The target is a Holliday junction resolvase, and the binder is a 91-residue minibinder.

Target sequence: MSSRKGYRSELEAVHEYEKRGWTVYKPQKTSKFGTQDIFGMFDLIALSPDGSEIHFVQVKSNSTHGFLKKLKDWREKHKVKKVEWRLMVRLDARKHETKWRIYR

Starting binder sequence: SEEERELKRKRMRVIKALIKMAKIVLKRTKDPDIRRKLLELIKDLVRLYRAVKRGKLPSVEAFVEALGELMERLLDIVAEDQRRRRRRRRR

Co-folded model of the target and the binder:
């Protein structure tokens, strides 16, 4: 799997949020100086249109790639009202009816 | 140390991300009360950014708590703006 598939999955996650009216911030990446993940862990922030919640989202393709333990440890240490720390895994549409598996 | 500089950068980037989100919300509203609250929030976010840049870092726990309070303020402002928009459109 190339890094371009991971980037497409991130953009599809952005689209998923935006078509539901969420405000999304995704840091731009440059190859030489690299844009760091948010908190060193997340690819994007999404703000709900009704002001009920903010999501910090890591996006992966096909599997969790071992991120679940890191996410669990993070959530235990950083409980914030109305904030969800989530992992979204993009699934192969030819093999699965659901496009996303979401861990929160 | 290098670890301290990296932590500082991570904190600055998160604060900057929230400032950018608040500015997007600000561009989408004309309600003067909502705009004033957003500008006050942005001012507080910028103050936090500058404190972190100058190396006046609270503990990780204090930083996350401060950031959490500012995020809750943003959400409350957005929720109020949404309620006011719905009432104006139902007339």
């Amino acid at each position: 799997m190339s890094s371009r598939k991971g980037y497409r999955s991130e953009l599809e996650a952005v689209h998923e949020y935006e078509k539901r009216g969420w405000t999304v911030y995704k840091p731009q990446k440059t190859s030489k100086f690299g844009t760091q993940d948010i908190f060193g862990m997340f690819d994007l922030i999404a703000l709900s249109p009704d002001g009920s919640e903010i999501h910090f989202v890591q996006v992966k393709s096909n599997s969790t790639h071992g991120f679940l333990k890191k996410l669990k440890d993070w959530r235990e240490k950083h409980k914030v009202k109305k904030v969800e720390w989530r992992l979204m895994v993009r699934l192969d549409a030819r093999k699965h009816e659901t496009k996303w598996r979401i861990y929160r | 140390s290098e670890e301290e500089r990296e932590l500082k950068r991570k904190r600055m980037r998160v604060i900057k991300a929230l400032i950018k989100m608040a500015k997007i919300v600000l561009k989408r509203t004309k309600d003067p009360d909502i705009r004033r609250k957003l500008l006050e929030l942005i001012k507080d976010l910028v103050r936090l950014y500058r404190a972190v840049k100058r190396g006046k870092l609270p503990s990780v726990e204090a930083f996350v708590e401060a950031l959490g309070e500012l995020m809750e303020r943003l959400l409350d402002i957005v929720a109020e703006d949404q309620r006011r928009r719905r009432r104006r459109r139902r007339r």

Every structure and every outcome described here is computed by a model, and none has been measured in an experiment.

The first step makes the substitution L75Y. L75 sits on the binder's helix 3 and packs against L47, G51, E53, I54 and K82 of the target, a mix of strand and loop residues. If L75Y is engineered into this binder, the target is predicted to find it a much looser partner. The model no longer settles on a way for Y75 to sit against the target. Tyrosine is bulkier than leucine and carries a polar hydroxyl, which probably suits this snug, largely nonpolar spot poorly. The starting design remains the running best.

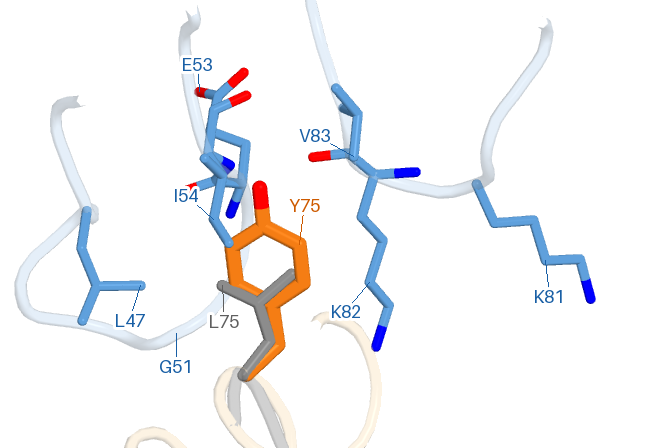
L75Y in close-up on the earlier design's pose, with the old side chain gray, the new one orange and the target's residues, including L47, G51, E53, I54 and K82, blue. Each close-up shows one of several predicted models, with close polar atoms joined by dashes; the description keeps to bonds found in a majority of the models.

The next step pairs F63Y with V64A, neighbors on helix 3. In the running best, F63 only grazes the target's F39, while V64 packs against H78. Carrying F63Y and V64A, the complex with the target appears far less stable than the running best in the model's prediction. Neither new residue has a dependable placement. Alanine offers less nonpolar surface to H78 than valine does, which may contribute, but the pair cannot be separated. Neither substitution is kept.

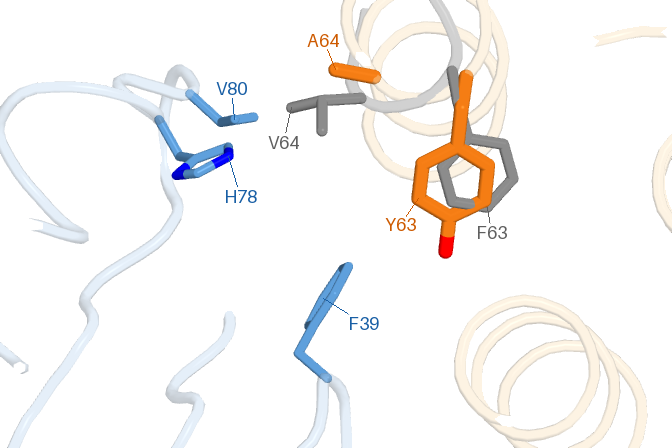
F63Y and V64A in close-up on the earlier design's pose, with F39, H78 and V80 of the target.

The third step combines V60K and L75V, both on helix 3. V60 makes only slight contact with the target's H78; L75 has the broad packing described above, from L47 to K82. The V60K and L75V variant is predicted to leave this binder far less able to bind the target. The model finds no reliable position for either residue. Valine is shorter than leucine and probably fills the space around position 75 less well, though the share due to V60K is unknown. The running best is unchanged.

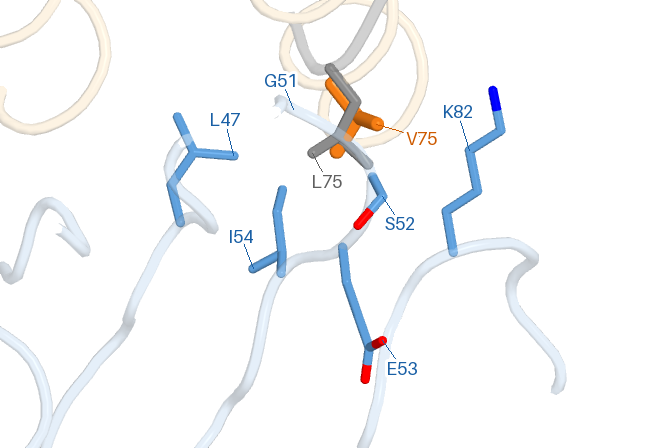
L75V in close-up, with L47, G51, S52, E53, I54 and K82 of the target.

The fourth step joins V14S on helix 1 to L75K on helix 3. V14 packs against I38 and F39, two loop residues of the target, and L75 again covers L47, G51, E53, I54 and K82. Note re V14S with L75K: predicted to weaken affinity for the target, plainly though not drastically. Contacts for both new side chains are left unresolved. L75K puts a positive charge near the target's own K82, a likely source of repulsion, but V14S also gives up nonpolar surface. Both are dropped.

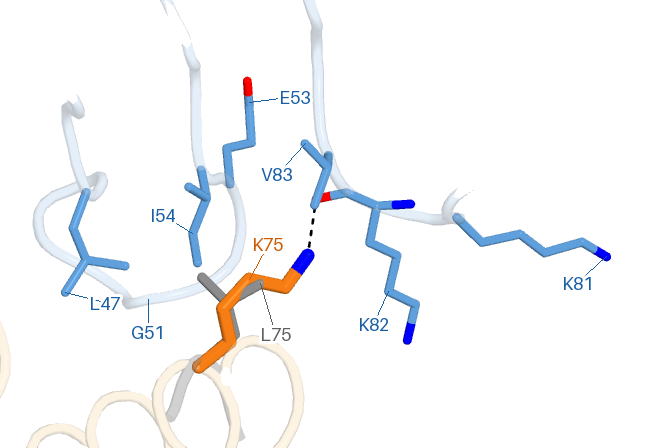
L75K in close-up, with L47, G51, E53, I54, K81, K82 and V83 of the target.

The fifth step is R13N alone, on helix 1. R13 has only a passing contact with the target's Q36. As far as binding the target goes, R13N is predicted to be strongly beneficial. N13 now hydrogen-bonds to the backbone of I38 and packs against that residue. Elsewhere, K10 gains packing on W74, and V14 and L18 both gain F56; V14 gives up F39, E72 gives up K81, and D76 loses its salt bridge with K82. A short, polar, uncharged side chain probably suits this close approach to the I38 loop better than a long charged one. R13N is carried forward in the new running best.

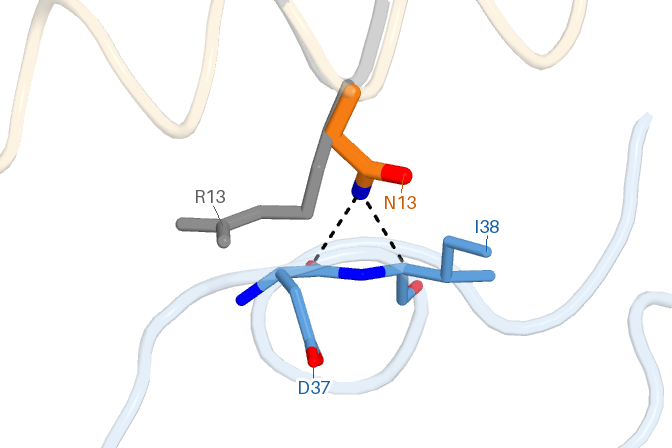
R13N in close-up, with the old binder laid onto the new pose and D37 and I38 of the target.

The sixth step pairs L7F on helix 1 with L75F on helix 3. L7 lightly touches the target's W74 and H78, and L75 now packs on G51, S52, E53, I54 and K82. For the binder in complex with the target, the L7F and L75F variant is predicted to be a strongly affinity-reducing change. Neither phenylalanine is placed dependably. L75F keeps the position nonpolar, so a likely problem is the ring's size and shape, though L7F may share the blame. R13N alone stays as the running best.

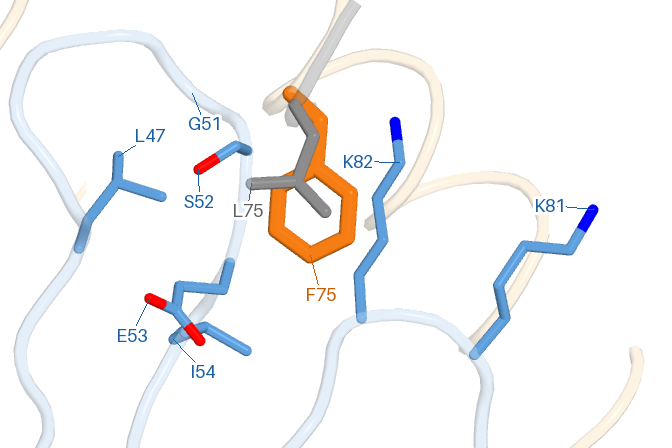
L75F in close-up, with L47, G51, S52, E53, I54, K81 and K82 of the target.

The seventh step makes R28Q on helix 1 and A79D on helix 3. R28 hydrogen-bonds to the target's T23, and A79 lies lightly against D50 and G51. If R28Q and A79D are engineered into this binder, the target is predicted to find it a much looser partner. Q28 holds no lasting contact, D79 still only brushes D50 and G51, and the whole pose shifts, losing N13's hydrogen bond to I38 along with K10's packing on W74 and V14's on F56. Placing an acid beside the target's D50 probably adds repulsion, but the loss of R28 is an equally open explanation. Neither is kept.

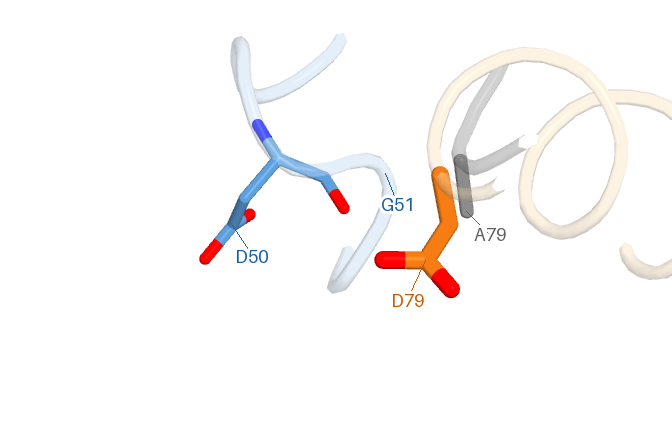
A79D in close-up, with D50 and G51 of the target.

The eighth step combines M21L on helix 1 with V78T on helix 3. M21 reaches across T23, V24, Y25, I45, A46 and L47 of the target, while V78 packs on L47 and G51. Carrying M21L and V78T, the complex with the target is predicted to be more stable than the running best, by a clear margin. L21 touches fewer residues, T23, I45 and L47, and T78 keeps both of its partners. A17 loses Y25, and R28 loses its hydrogen bond to T23. The contacts do not account for the gain; leucine's less flexible side chain may help. M21L and V78T join R13N in the running best.

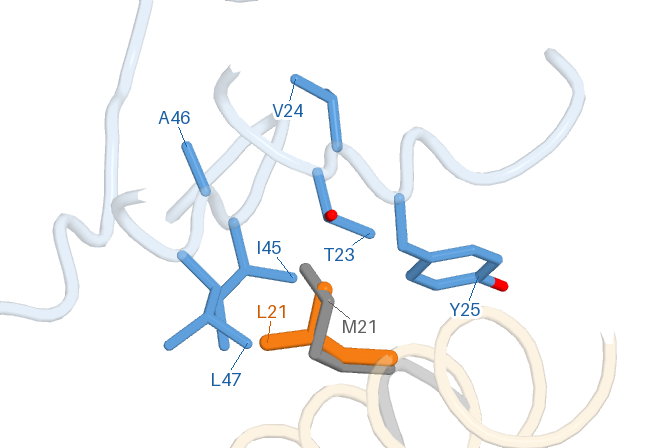
M21L in close-up, with T23, V24, Y25, I45, A46 and L47 of the target.

The ninth step is L75V by itself. L75 packs on G51, E53, I54 and K82 of the target. The L75V variant is predicted to leave this binder far less able to bind the target. V75 has no well-defined place against the target. With no second substitution present, the loss belongs to this one: valine is nonpolar too, so its smaller, differently branched side chain is the likely fault. L75 stays.

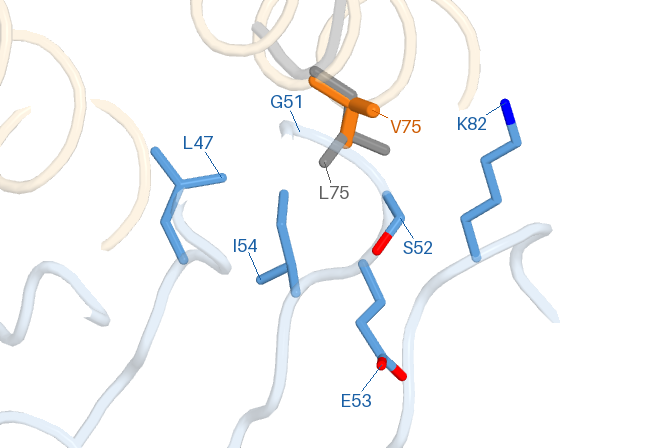
L75V in close-up on the earlier design's pose, with L47, G51, S52, E53, I54 and K82 of the target.

The tenth step is V25A, on helix 1. V25 sits at the margin of the interface, just reaching the target's T23 and L47. Note re V25A: predicted to weaken affinity for the target severely. A25 keeps no stable contact, and the binder shifts its pose. So large an effect from such a minor contact is not explained by the contacts alone; the loss of nonpolar bulk may matter. V25 is retained.

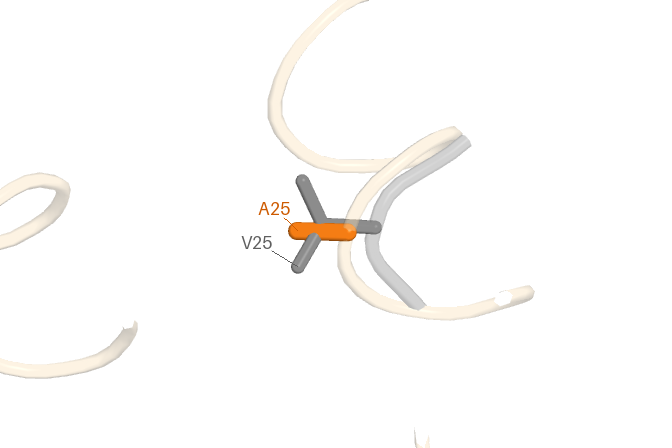
V25A in close-up, with the old binder laid onto the new pose and no target residue near enough to be drawn.

The eleventh step pairs R11S on helix 1 with G68K on helix 3. R11 hydrogen-bonds to the target's H78, and G68 comes just close enough to touch V80. As far as binding the target goes, R11S with G68K is predicted to be strongly detrimental. S11 makes no lasting contact, while K68 packs on V80. K10 and V14 leave W74, V14 also leaves W85, and they turn to F39, with V14 adding I38. A bulky side chain where glycine had none may disturb the fit, but the lost R11 contact is another candidate. The running best stands.

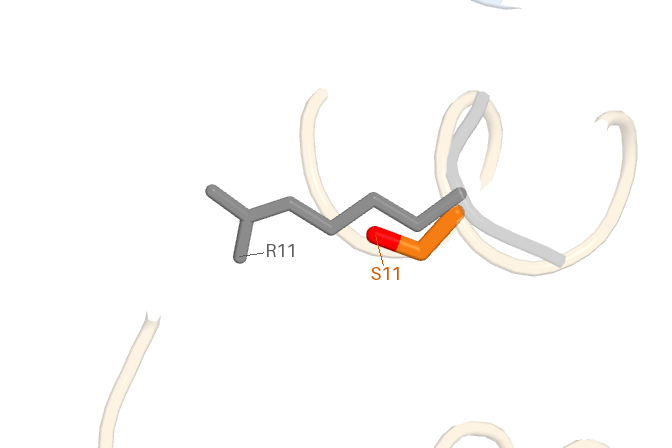
R11S in close-up, with the old binder laid onto the new pose and no target residue near enough to be drawn.

The twelfth step is L75R alone. L75 still packs on G51, E53, I54 and K82 of the target. For the binder in complex with the target, the L75R variant is predicted to be a strongly affinity-reducing change. The model gives R75 no settled position. Arginine is long and positively charged, and its charge probably sits badly near K82 and the nonpolar I54, even with E53 close by. Leucine is kept.

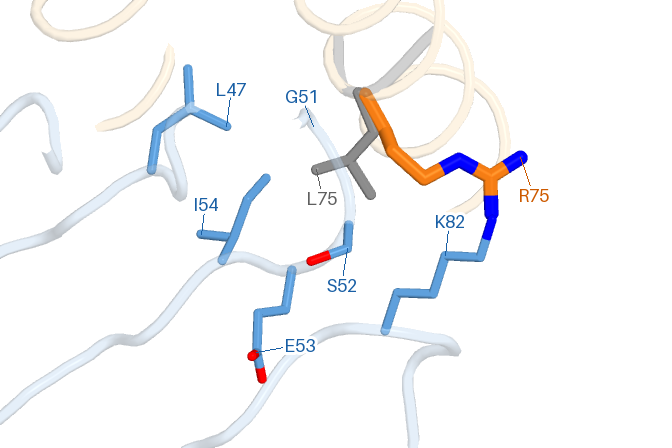
L75R in close-up on the earlier design's pose, with L47, G51, S52, E53, I54 and K82 of the target.

The thirteenth step is K10W, on helix 1. K10 packs against the target's M41 and W74. If K10W is engineered into this binder, the target is predicted to find it an essentially unchanged partner. W10 packs against the same two residues. Tryptophan offers more aromatic surface, but lysine's carbon chain apparently serves about as well here. With no advantage to carry forward, K10 remains.

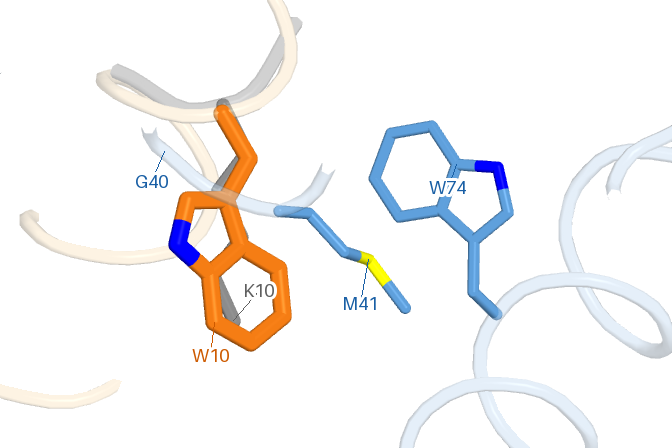
K10W in close-up, with G40, M41 and W74 of the target.

The fourteenth step makes R9Q and K20Q, both on helix 1. R9 has no lasting contact with the target, and K20 packs on Y25. Carrying R9Q and K20Q, the complex with the target is predicted to be about as stable as the running best. Q9 remains free of the target and Q20 still packs on Y25, while L7 and R11 gain packing on W74. The pair removes two positive charges at little net cost, which suggests that neither charge is essential. The running best is unchanged.

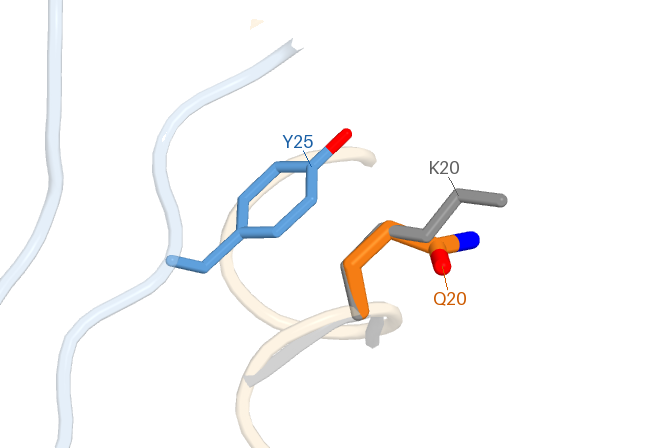
K20Q in close-up, with Y25 of the target.

The fifteenth step is L21I, on helix 1. L21 packs on T23, I45 and L47 of the target. The L21I variant is predicted to leave this binder far less able to bind the target. I21 touches the same three residues, yet the surroundings change: R11 loses its hydrogen bond to H78, K10 and V14 trade W74 for F39, and A17 picks up Y25. Isoleucine matches leucine in size and polarity, so the different branching of its side chain is the likely issue. L21 is kept.

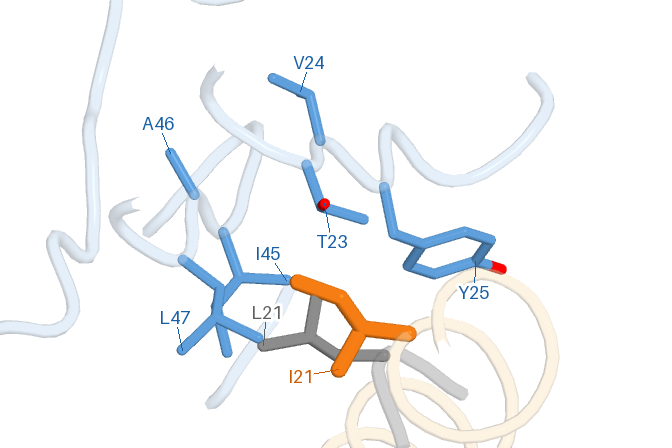
L21I in close-up, with T23, V24, Y25, I45, A46 and L47 of the target.

The sixteenth step is L67F, on helix 3. L67 has no lasting contact with the target in the running best. Note re L67F: predicted to weaken affinity for the target, by a clear but moderate amount. F67 glances against F56, V80 and W85, while L18 loses its packing on I45 and F56. The larger ring may crowd its surroundings without earning firm contacts in return. L67 stays.

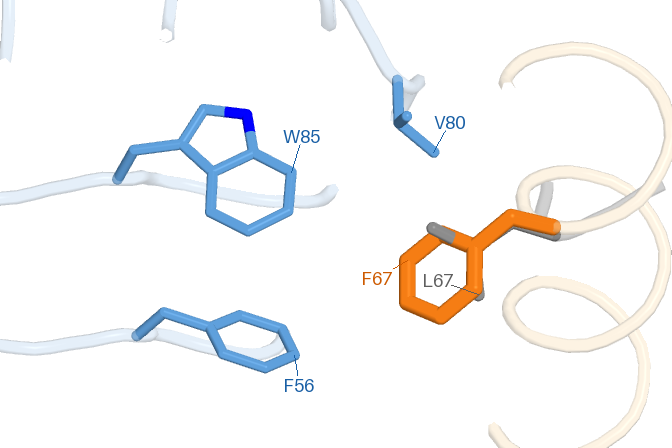
L67F in close-up, with F56, V80 and W85 of the target.

The seventeenth step is L74I, on helix 3. L74 packs on the target's L47. As far as binding the target goes, L74I is predicted to be detrimental, again moderately. I74 still packs on L47, and the only listed loss is V14's contact with W85. With size and polarity nearly the same, side-chain shape is the likelier cause, though the contacts show little. L74 is retained.

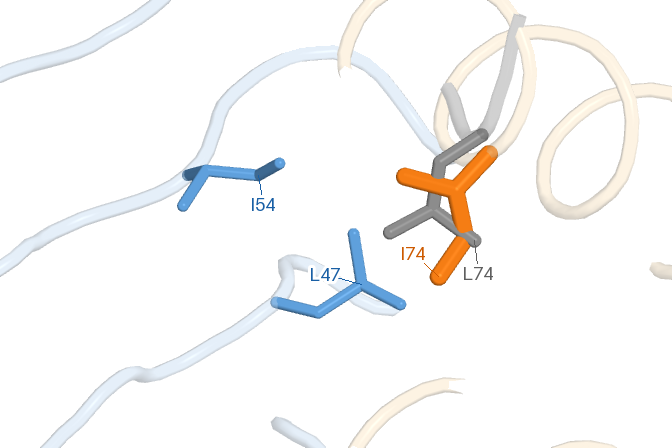
L74I in close-up, with L47 and I54 of the target.

The eighteenth step joins V14T on helix 1 to E72Q on helix 3. V14 packs on F56, W74 and W85 of the target, and E72 has no lasting contact. For the binder in complex with the target, the V14T and E72Q variant is predicted to be a clearly affinity-enhancing change. T14 packs on I38 and F39 and hydrogen-bonds to the backbone of F39; Q72 packs on K81 and hydrogen-bonds to its backbone. K10 gains G40, and A17 gains Y25 and I38, while K10 loses W74, R11 loses its hydrogen bond to H78, and L18 loses F56. Two uncharged polar side chains that each gain a hydrogen bond offer a likely reason, though their shares are unknown. V14T and E72Q join R13N, M21L and V78T in the running best.

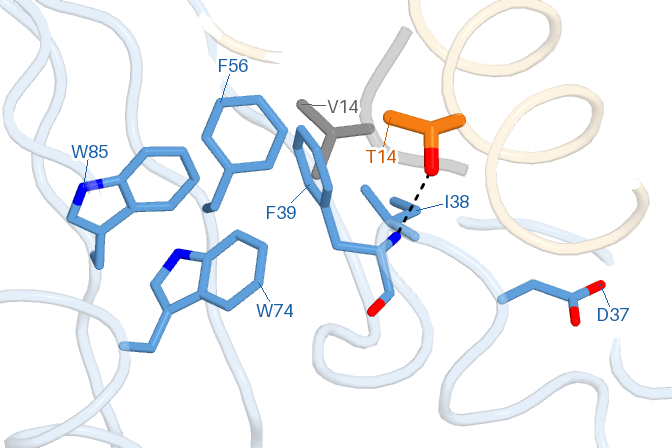
V14T in close-up, with D37, I38, F39, F56, W74 and W85 of the target.

The nineteenth step combines L21V on helix 1 with G68N on helix 3. L21 packs on T23, V24, Y25, I45 and L47 of the target, and G68 skims V80. If L21V and G68N are engineered into this binder, the target is predicted to find it a much looser partner. V21 keeps only I45 and L47, I24 loses Y25, and N68 packs on V80. Valine's smaller side chain probably covers less of the strand surface, although G68N may add to the damage. Neither is kept.

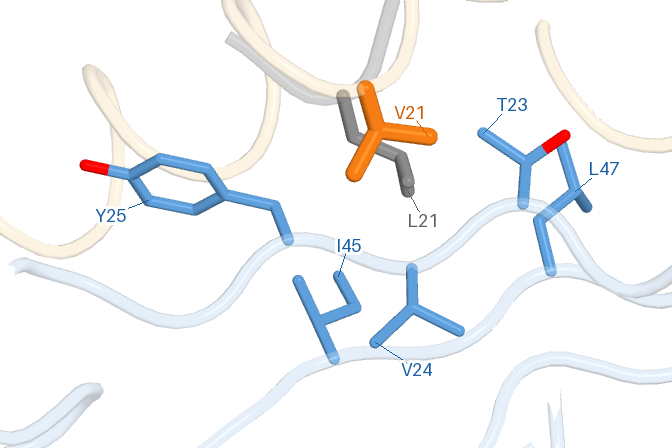
L21V in close-up, with T23, V24, Y25, I45 and L47 of the target.

The best design overall is therefore the one from the eighteenth step, carrying R13N, V14T, M21L, E72Q and V78T, and it is predicted to bind far better than the starting design.

Final binder sequence: SEEERELKRKRMNTIKALIKLAKIVLKRTKDPDIRRKLLELIKDLVRLYRAVKRGKLPSVEAFVEALGELMQRLLDITAEDQRRRRRRRRR

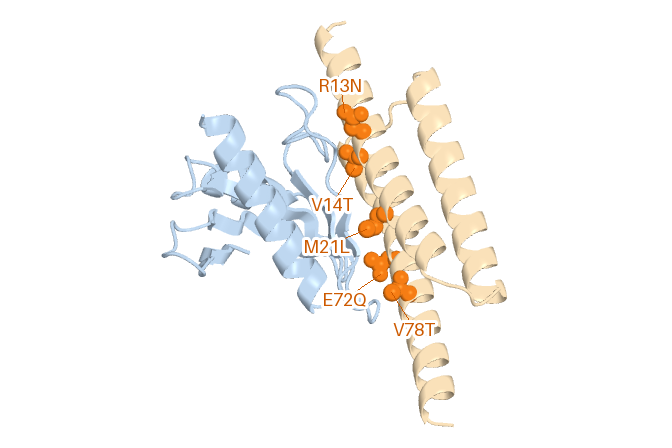
The whole final complex, with the target pale blue, the binder pale orange and the side chains that differ from the start shown as orange spheres.

The predictions favor a binder that sets two helices against this target, with nonpolar side chains of specific shape over its strands and small polar ones at its loops. Position 75 is the clearest case. Leucine packs there against G51, S52, E53, I54 and K82, and tyrosine, valine and arginine are each predicted to cost a great deal on their own; phenylalanine and lysine also lose, but in company. Position 21 favors leucine, against T23, V24, Y25, I45 and L47: isoleucine alone is predicted to be much worse, and valine fares badly alongside G68N. Leucine at 74, on L47, and at 67, on F39, is favored over the one alternative tried at each, and V25 over alanine.

At the loops, N13 has the best-isolated benefit, reaching the backbone of I38. T14 and Q72 similarly reach the backbones of F39 and K81, but their gain is shared. T78 keeps the valine's contacts with L47 and G51, and its own value is unproven because it arrives with M21L.

Some positions look tolerant: K10 accepts tryptophan, and R9 and K20 together accept glutamine, although these were tried before the last accepted change moved K10 from W74 to G40. The predictions advise against altering L75 or changing leucine's shape at 21 and 74. More tentatively, they also caution against adding a side chain at G68 or an acid at 79 near D50, since those substitutions were only tried in pairs.